Interviewer: What surface does this minibinder cover on its target, a GNAT family N-acetyltransferase from Bacillaceae?

The target is: MLFQIVNLFPIIAEIDGKPASISGMALFKRPPYPENPQGLEAYILNMYTLPEYRGKGLAGKLLECCIEESKQSGVKRIWLHATEAGEPLYAKMGFIKKNNEMEKFLQEGSKESTPSIQ

The starting binder is: MALTDDTIDLFRRRLAETKADPEDLEEFARFYESAAEEEEDPEIGRLNLEIAALILAEVRRRRAQ

In silico complex, binder last:
């Protein structure tokens, strides 16, 4: 399935008029399906907060902005690639982890690798 | 995955409205370049690189003023 990006824009959170954190949204269209008859989806760009502004809840505020902009654009599904550290924030904001992988751990000690079928 | 001219123009306009120092914009661009290097999906990696390039273009614009 090829992505057809139909819109792209940055979302920047500011503190005291200075930018502190950035994300953005790529709106793209997929073939329609029952839960999303228009096929419009948003991919949320990786979020980055400048070091001096970390620990202030900016990632959550930025994500709220992305969600609101997606709703106003008529998007029915939003998704992102999360690190393990980011999962609690996304779960709190109503995101659901979707795994369609079948994995098997082989007995090789403390193996960190995980097979991925995508 | 190709960005249209309208999409690029929108992104540029949104960037021009921010009050960021060029150095902060450069740090954002470096982040997206790094994210592209780590991204396994080539379409998303390409998107990250295009975003970095758009941010750096805004940096160049501000430094020329």
């Amino acid at each position: 399935m090829l992505f057809q990006i139909v819109n792209l824009f940055p979302i920047i959170a500011e503190i005291d008029g200075k930018p502190a954190s950035i994300s953005g949204m790529a709106l793209f269209k997929r073939p329609p399906y029952p839960e999303n008859p228009q096929g419009l989806e948003a991919y949320i760009l990786n979020m980055y907060t400048l070091p001096e502004y970390r620990g202030k809840g900016l990632a959550g505020k930025l994500l709220e902005c992305c969600i609101e902009e997606s709703k106003q654009s008529g998007v029915k599904r939003i998704w992102l690639h999360a690190t393990e550290a980011g999962e609690p924030l996304y779960a709190k904001m109503g995101f659901i982890k979707k795994n369609n992988e079948m994995e098997k751990f082989l007995q090789e000690g403390s193996k960190e690798s995980t097979p991925s079928i995508q | 995955m190709a960005l249209t001219d309208d999409t690029i123009d929108l992104f540029r306009r949104r960037l021009a409205e921010t009050k960021a120092d060029p150095e902060d914009l450069e740090e954002f661009a470096r982040f997206y370049e790094s994210a592209a290097e780590e991204e396994e999906d080539p379409e998303i990696g390409r998107l990250n690189l295009e975003i970095a390039a758009l941010i750096l273009a805004e940096v160049r614009r501000r430094r020329a003023q």

Designer: It covers a largely hydrophobic stretch of strands and loops, including target Leu8, Phe9, Pro10, Ile22, Leu45, Tyr48 and Leu50, with polar Asn7, Asn46 and Glu69 alongside. Every structure and outcome here is computed, and none is measured.

Interviewer: Where does p.Arg14Tyr+p.Phe31Val stand relative to the start? Binder Arg14 lies against target Phe9 and Pro10 and pairs with Glu69, while binder Phe31 covers target Asn46, Met47 and Tyr48.

Designer: Far behind in predicted binding, with no reliable placement on the target. Losing a salt bridge and an aromatic contact together probably costs too much.

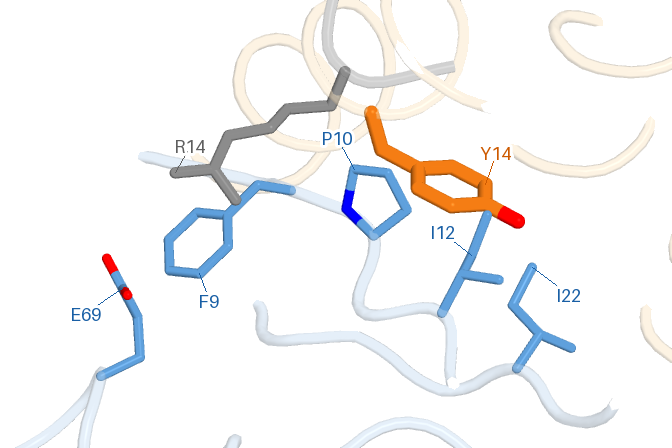
Here p.Arg14Tyr is overlaid on the earlier pose near target Phe9, Pro10 and Glu69, with the old side chain gray, the new orange and target residues blue. In every panel, a dashed line is a polar contact in that particular model; a bond that most other predictions lack is treated as absent in the text.

Interviewer: What consequence does p.Phe11Tyr+p.Phe28Gly have? Binder Phe11 touches target Leu8, Phe9 and Pro10, and binder Phe28 sits among target Pro19, Ser21, Ile22, Tyr48 and Leu50.

Designer: Predicted binding becomes much weaker, and the pose is uncertain. Glycine likely leaves a hollow and loosens the second helix, though the added hydroxyl at position 11 may also hurt.

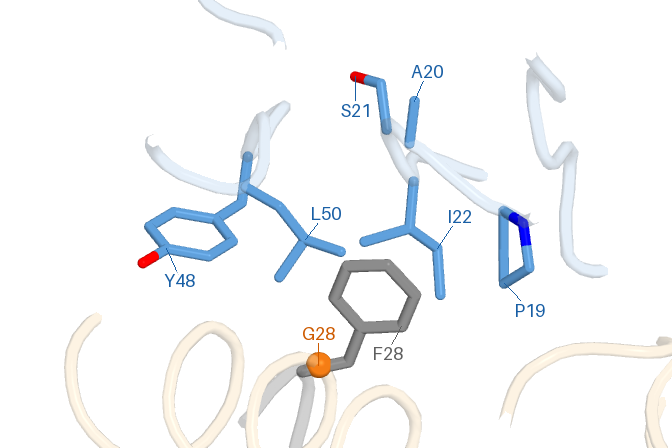
The p.Phe28Gly mutation is overlaid on the earlier pose among target Pro19, Ile22, Tyr48 and Leu50.

Interviewer: Does p.Phe28Val+p.Tyr32Trp strengthen binding? One turn from that same Phe28, binder Tyr32 touches target Ile22 and hydrogen-bonds to the Asn46 backbone.

Designer: No, modelled binding gets far weaker, without a dependable pose. Valine may be too short, and tryptophan too bulky where tyrosine's hydroxyl reaches the backbone.

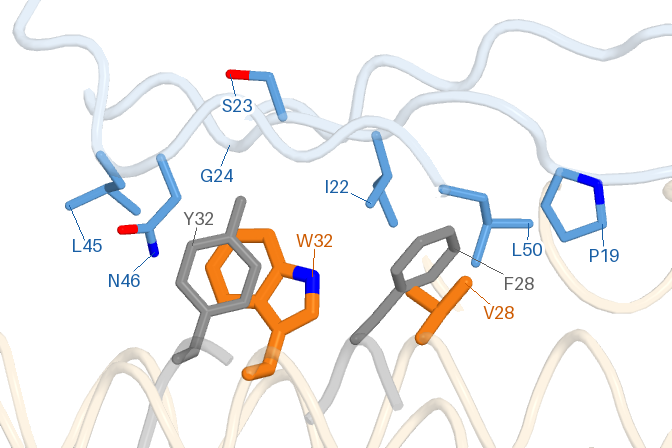
The p.Phe28Val+p.Tyr32Trp mutations appear with target Ile22, Asn46 and Leu50.

Interviewer: Should p.Glu27Met+p.Phe28Leu be avoided? Both original residues touch target Tyr48 and Leu50, and binder Glu27 also hydrogen-bonds to that tyrosine.

Designer: Yes, predicted binding drops sharply, and the new contacts are unresolved. Hydrophobicity alone seems a poor substitute for the ring and hydrogen bond together.

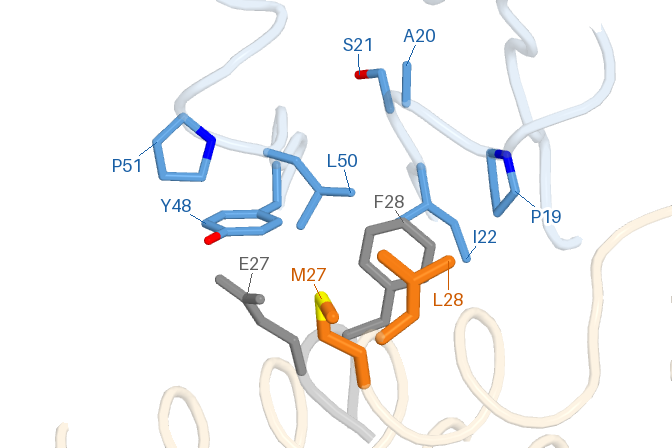
Target Ile22, Tyr48 and Leu50 are drawn around p.Glu27Met+p.Phe28Leu.

Interviewer: Would ordering p.Tyr32Phe+p.Leu47Tyr give me a better binder? Binder Tyr32 has that backbone bond, and Leu47, on the third helix, meets target Ile5, Leu8 and Leu45.

Designer: No, the prediction is a worse binder with no trustworthy pose. Phenylalanine lacks the bonding hydroxyl, and tyrosine may crowd the hydrophobic patch. The start remains the best design so far.

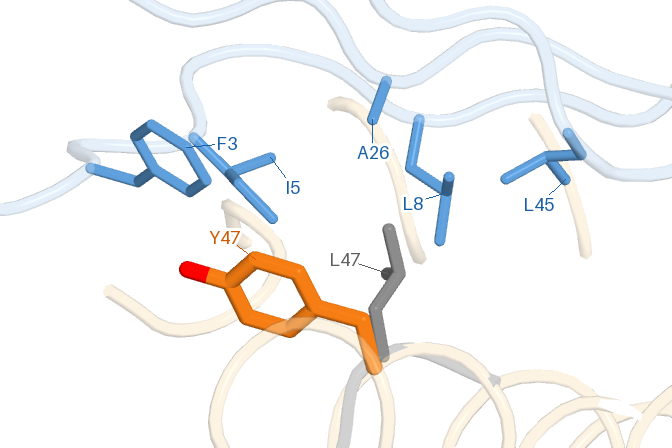
The p.Leu47Tyr mutation is overlaid on the earlier pose beside target Ile5, Leu8 and Leu45.

Interviewer: What's the verdict on p.Ala35Glu+p.Glu50His? Binder Ala35 just grazes target Asn46, and binder Glu50 has no lasting contact.

Designer: Favourable: predicted binding improves, and both mutations carry forward. Glu35 reaches target Asn46 and hydrogen-bonds to it, while binder Glu43 loses target Phe3. The new bond is the likelier cause, since His50 has no consistent partner either.

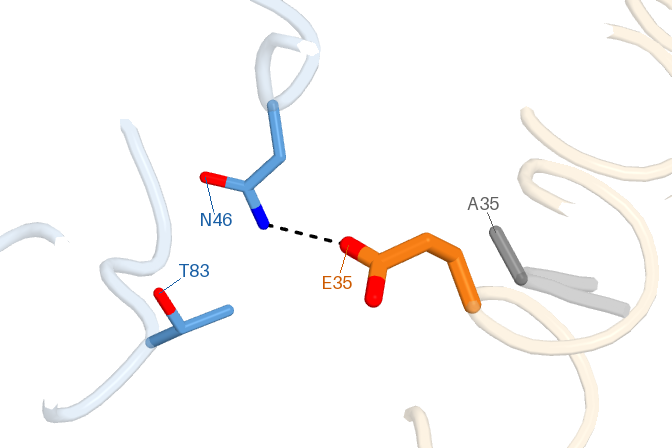
The p.Ala35Glu mutation appears with target Asn46 and Thr83.

Interviewer: Where does p.Thr7Val+p.Leu10Asn stand against the best design so far? On the first helix, Thr7 rests on target Asn7 and Leu8, which binder Leu10 now only brushes.

Designer: Ahead in predicted binding, so both stay. Val7 adds contact with target Val6, and binder Asn10 hydrogen-bonds to target Asn7. These gains apparently outweigh a lost salt bridge between binder Asp21 and target Lys18.

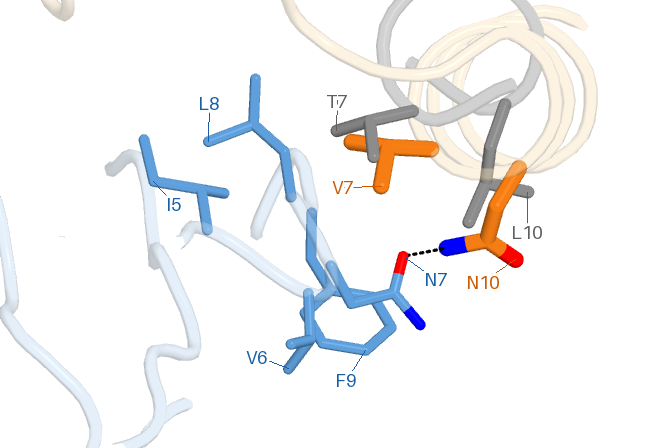
Target Val6, Asn7 and Leu8 are drawn beside p.Thr7Val+p.Leu10Asn.

Interviewer: What does p.Leu3Ile+p.Phe31Val do to binding? Binder Leu3 touches target Ile5, and binder Phe31 spans target Asn46 to Tyr48.

Designer: It becomes much weaker in the prediction. Ile3 keeps its partner, but Val31 reaches only target Tyr48. Although binder Tyr32 gains contact with target Asn46, the missing ring probably dominates.

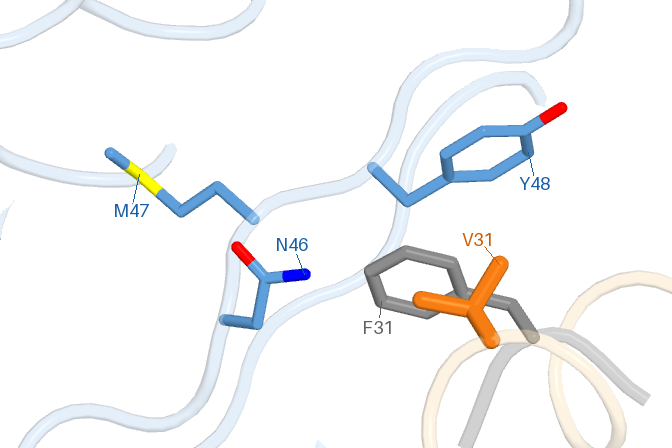
The p.Phe31Val mutation appears with target Asn46, Met47 and Tyr48.

Interviewer: Does p.Arg14Gly+p.Leu47Pro strengthen binding? Binder Arg14 still engages target Phe9, Pro10 and Glu69, and binder Leu47 now meets target Ala26 and Tyr43.

Designer: No, computed binding gets far weaker. Gly14 loses the salt bridge and scarcely reaches target Pro10, while Pro47 touches target Ala26 and Leu45. Both substitutions may also destabilize their helices.

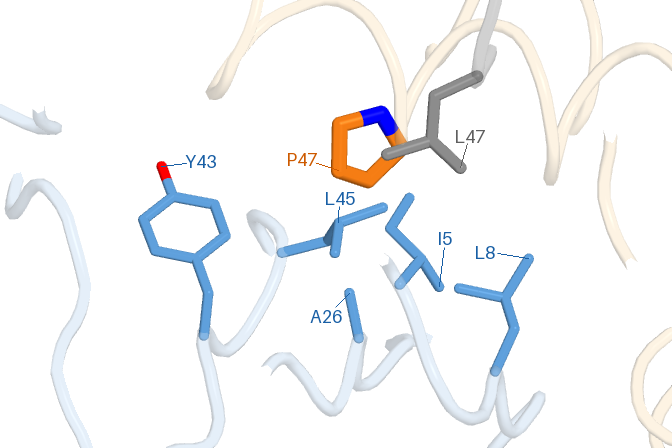
Target Ala26, Tyr43 and Leu45 are drawn around p.Leu47Pro.

Interviewer: Should I avoid p.Phe28Leu+p.Glu43Val? Binder Phe28 lies against target Ile22, Tyr48 and Leu50, and binder Glu43 against target Met1.

Designer: Yes, expected binding drops steeply. Leu28 loses target Leu50, while binder Val43 and Met1 pick up target Phe3. Leucine plausibly cannot span the site as the ring does.

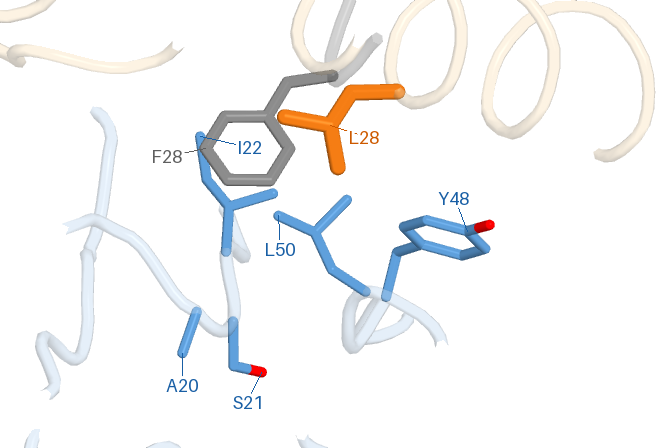
The p.Phe28Leu mutation appears with target Ile22, Tyr48 and Leu50.

Interviewer: Would p.Val7Tyr+p.Asp24Asn give me a better binder? Binder Val7 covers target Val6, Asn7 and Leu8, and binder Asp24 touches target Leu50.

Designer: No, this mutant is predicted to bind worse. Tyr7 trades target Val6 for Ile5, binder Asn24 and Phe28 gain target Pro19, and binder Glu43 regains target Phe3. These contacts don't explain the decline.

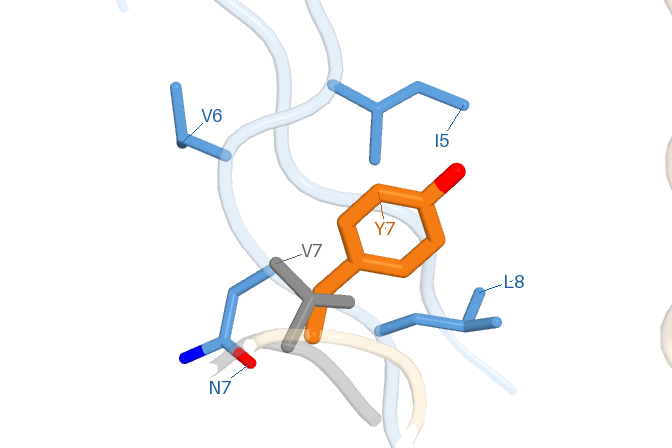
Target Ile5, Val6, Asn7 and Leu8 are drawn beside p.Val7Tyr.

Interviewer: What's the verdict on p.Lys19Asn+p.Asp24Thr? Lys19, in a binder loop, skims target Pro19, and binder Asp24 rests on target Leu50.

Designer: Favourable, with stronger predicted binding, and both are kept. Asn19 only brushes target Gly17 and Pro19, and Thr24 keeps target Leu50. Threonine's methyl group may suit that leucine better than a charge does, but the contacts hardly change.

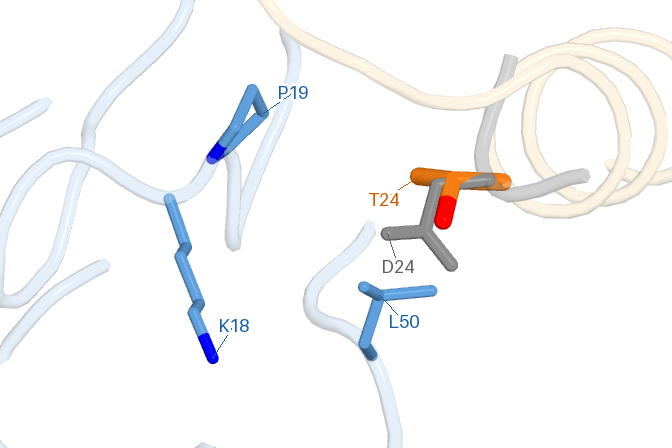
The p.Asp24Thr mutation appears with target Lys18, Pro19 and Leu50.

Interviewer: Where does p.Leu3Trp+p.Ile51Asp stand against the best design so far? Binder Leu3 touches target Ile5, and binder Ile51 meets target Leu8 and Leu45.

Designer: Behind in modelled binding. Trp3 gains target Leu8 and binder Ile44 gains target His81, but Asp51 keeps only target Leu45. Binder Val7 also loses target Val6, and Asn10 its bond to target Asn7. A charge beside leucines is probably costly, and tryptophan may displace the first helix.

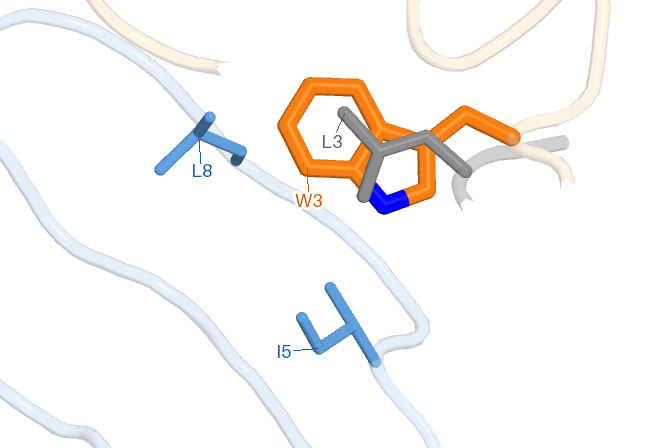
Target Ile5 and Leu8 are drawn beside p.Leu3Trp.

Interviewer: What consequence does p.Asn10Leu+p.Asn19Lys have? Binder Asn10 hydrogen-bonds to target Asn7 and the Leu8 backbone, while binder Asn19 grazes target Gly17 and Pro19.

Designer: Predicted binding becomes weaker with these starting residues restored. Leu10 touches target Asn7 without bonding, and Lys19 skims target Glu14. Binder Arg14 loses its salt bridge, and Phe28 loses target Ser21. I suspect the missing hydrogen bonds matter, though this mutant doesn't isolate them.

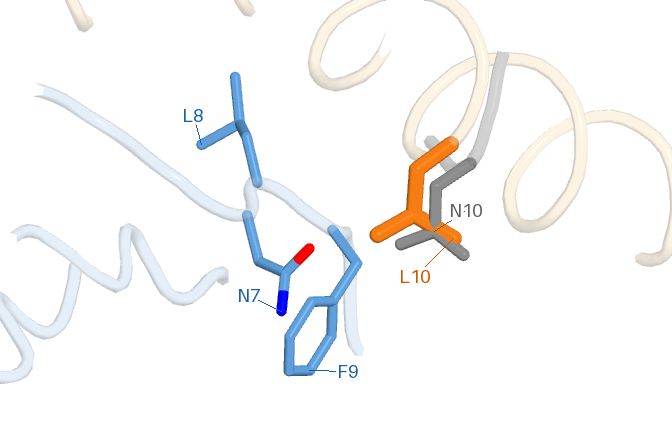
The p.Asn10Leu mutation appears with target Asn7, Leu8 and Phe9.

Interviewer: Does p.Asn10Met+p.Tyr32Ile strengthen binding? Binder Asn10 makes those same bonds, and Tyr32 lies on target Ile22 and Leu45 while bonding to the Asn46 backbone.

Designer: No, it is predicted to get much weaker. Met10 hardly reaches target Asn7, and Ile32 touches target Asn46 without bonding. Binder Glu35 packs less closely there, and Leu47 trades target Ala26 for Ile5. Removing polar anchors from both helices likely explains it.

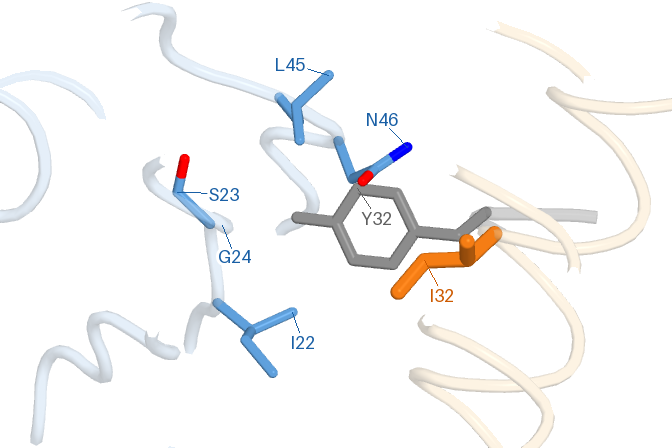
Target Ile22, Leu45 and Asn46 are drawn around p.Tyr32Ile.

Interviewer: Should p.Thr18Ser+p.Ile51Val be avoided? Binder Thr18 touches target Ile12, and binder Ile51 sits against target Leu8 and Leu45.

Designer: No, it boosts predicted binding, and both carry forward. Ser18 only grazes target Ile12 and Pro19, while Val51 keeps both leucines. Smaller side chains may let the binder settle, but the contacts give no clear reason.

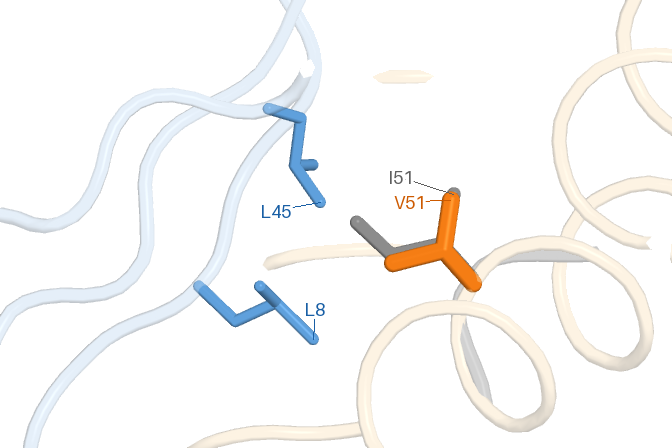
The p.Ile51Val mutation appears with target Leu8 and Leu45.

Interviewer: Which design comes out best overall?

Designer: The one carrying p.Thr7Val+p.Leu10Asn+p.Thr18Ser+p.Lys19Asn+p.Asp24Thr+p.Ala35Glu+p.Glu50His+p.Ile51Val. It is predicted to bind far better than the start, with a confidently modelled interface.

Its sequence is: MALTDDVIDNFRRRLAESNADPETLEEFARFYESEAEEEEDPEIGRLNLHVAALILAEVRRRRAQ

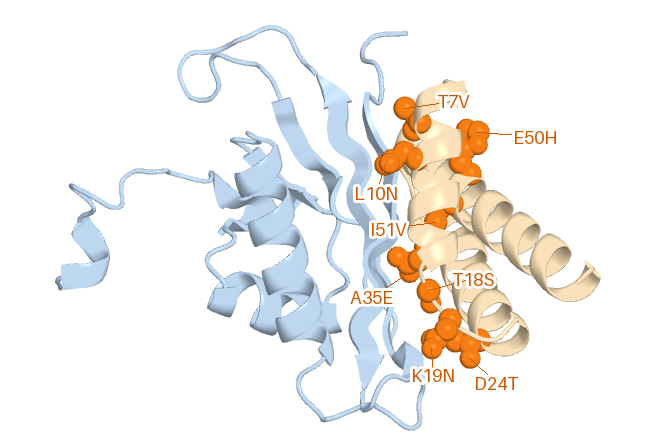
The whole final complex shows the target pale blue and the binder pale orange, with side chains that differ from the start as orange spheres.

Interviewer: So what does this target want from a binder?

Designer: The predictions favor an aromatic face on the second helix: Phe28 against target Ile22, Tyr48 and Leu50, Phe31 across target Asn46 to Tyr48, and Tyr32 bonding to the target's Asn46 backbone. They also favor modest aliphatic side chains at binder positions 7, 47 and 51, around target Leu8 and Leu45, with Phe11 retained nearby.

Around that core, they favor matched polar partners: binder Asn10 with target Asn7, binder Arg14 with target Glu69, binder Glu27 with target Tyr48, and binder Glu35 with target Asn46.

Because the mutations come in pairs, each position's role remains an inference. Still, the predictions argue against shrinking the aromatics, swapping polar anchors for hydrophobic residues, adding bulk at 7 or 47, putting a charge at 51, or introducing glycine or proline into the contacting helices.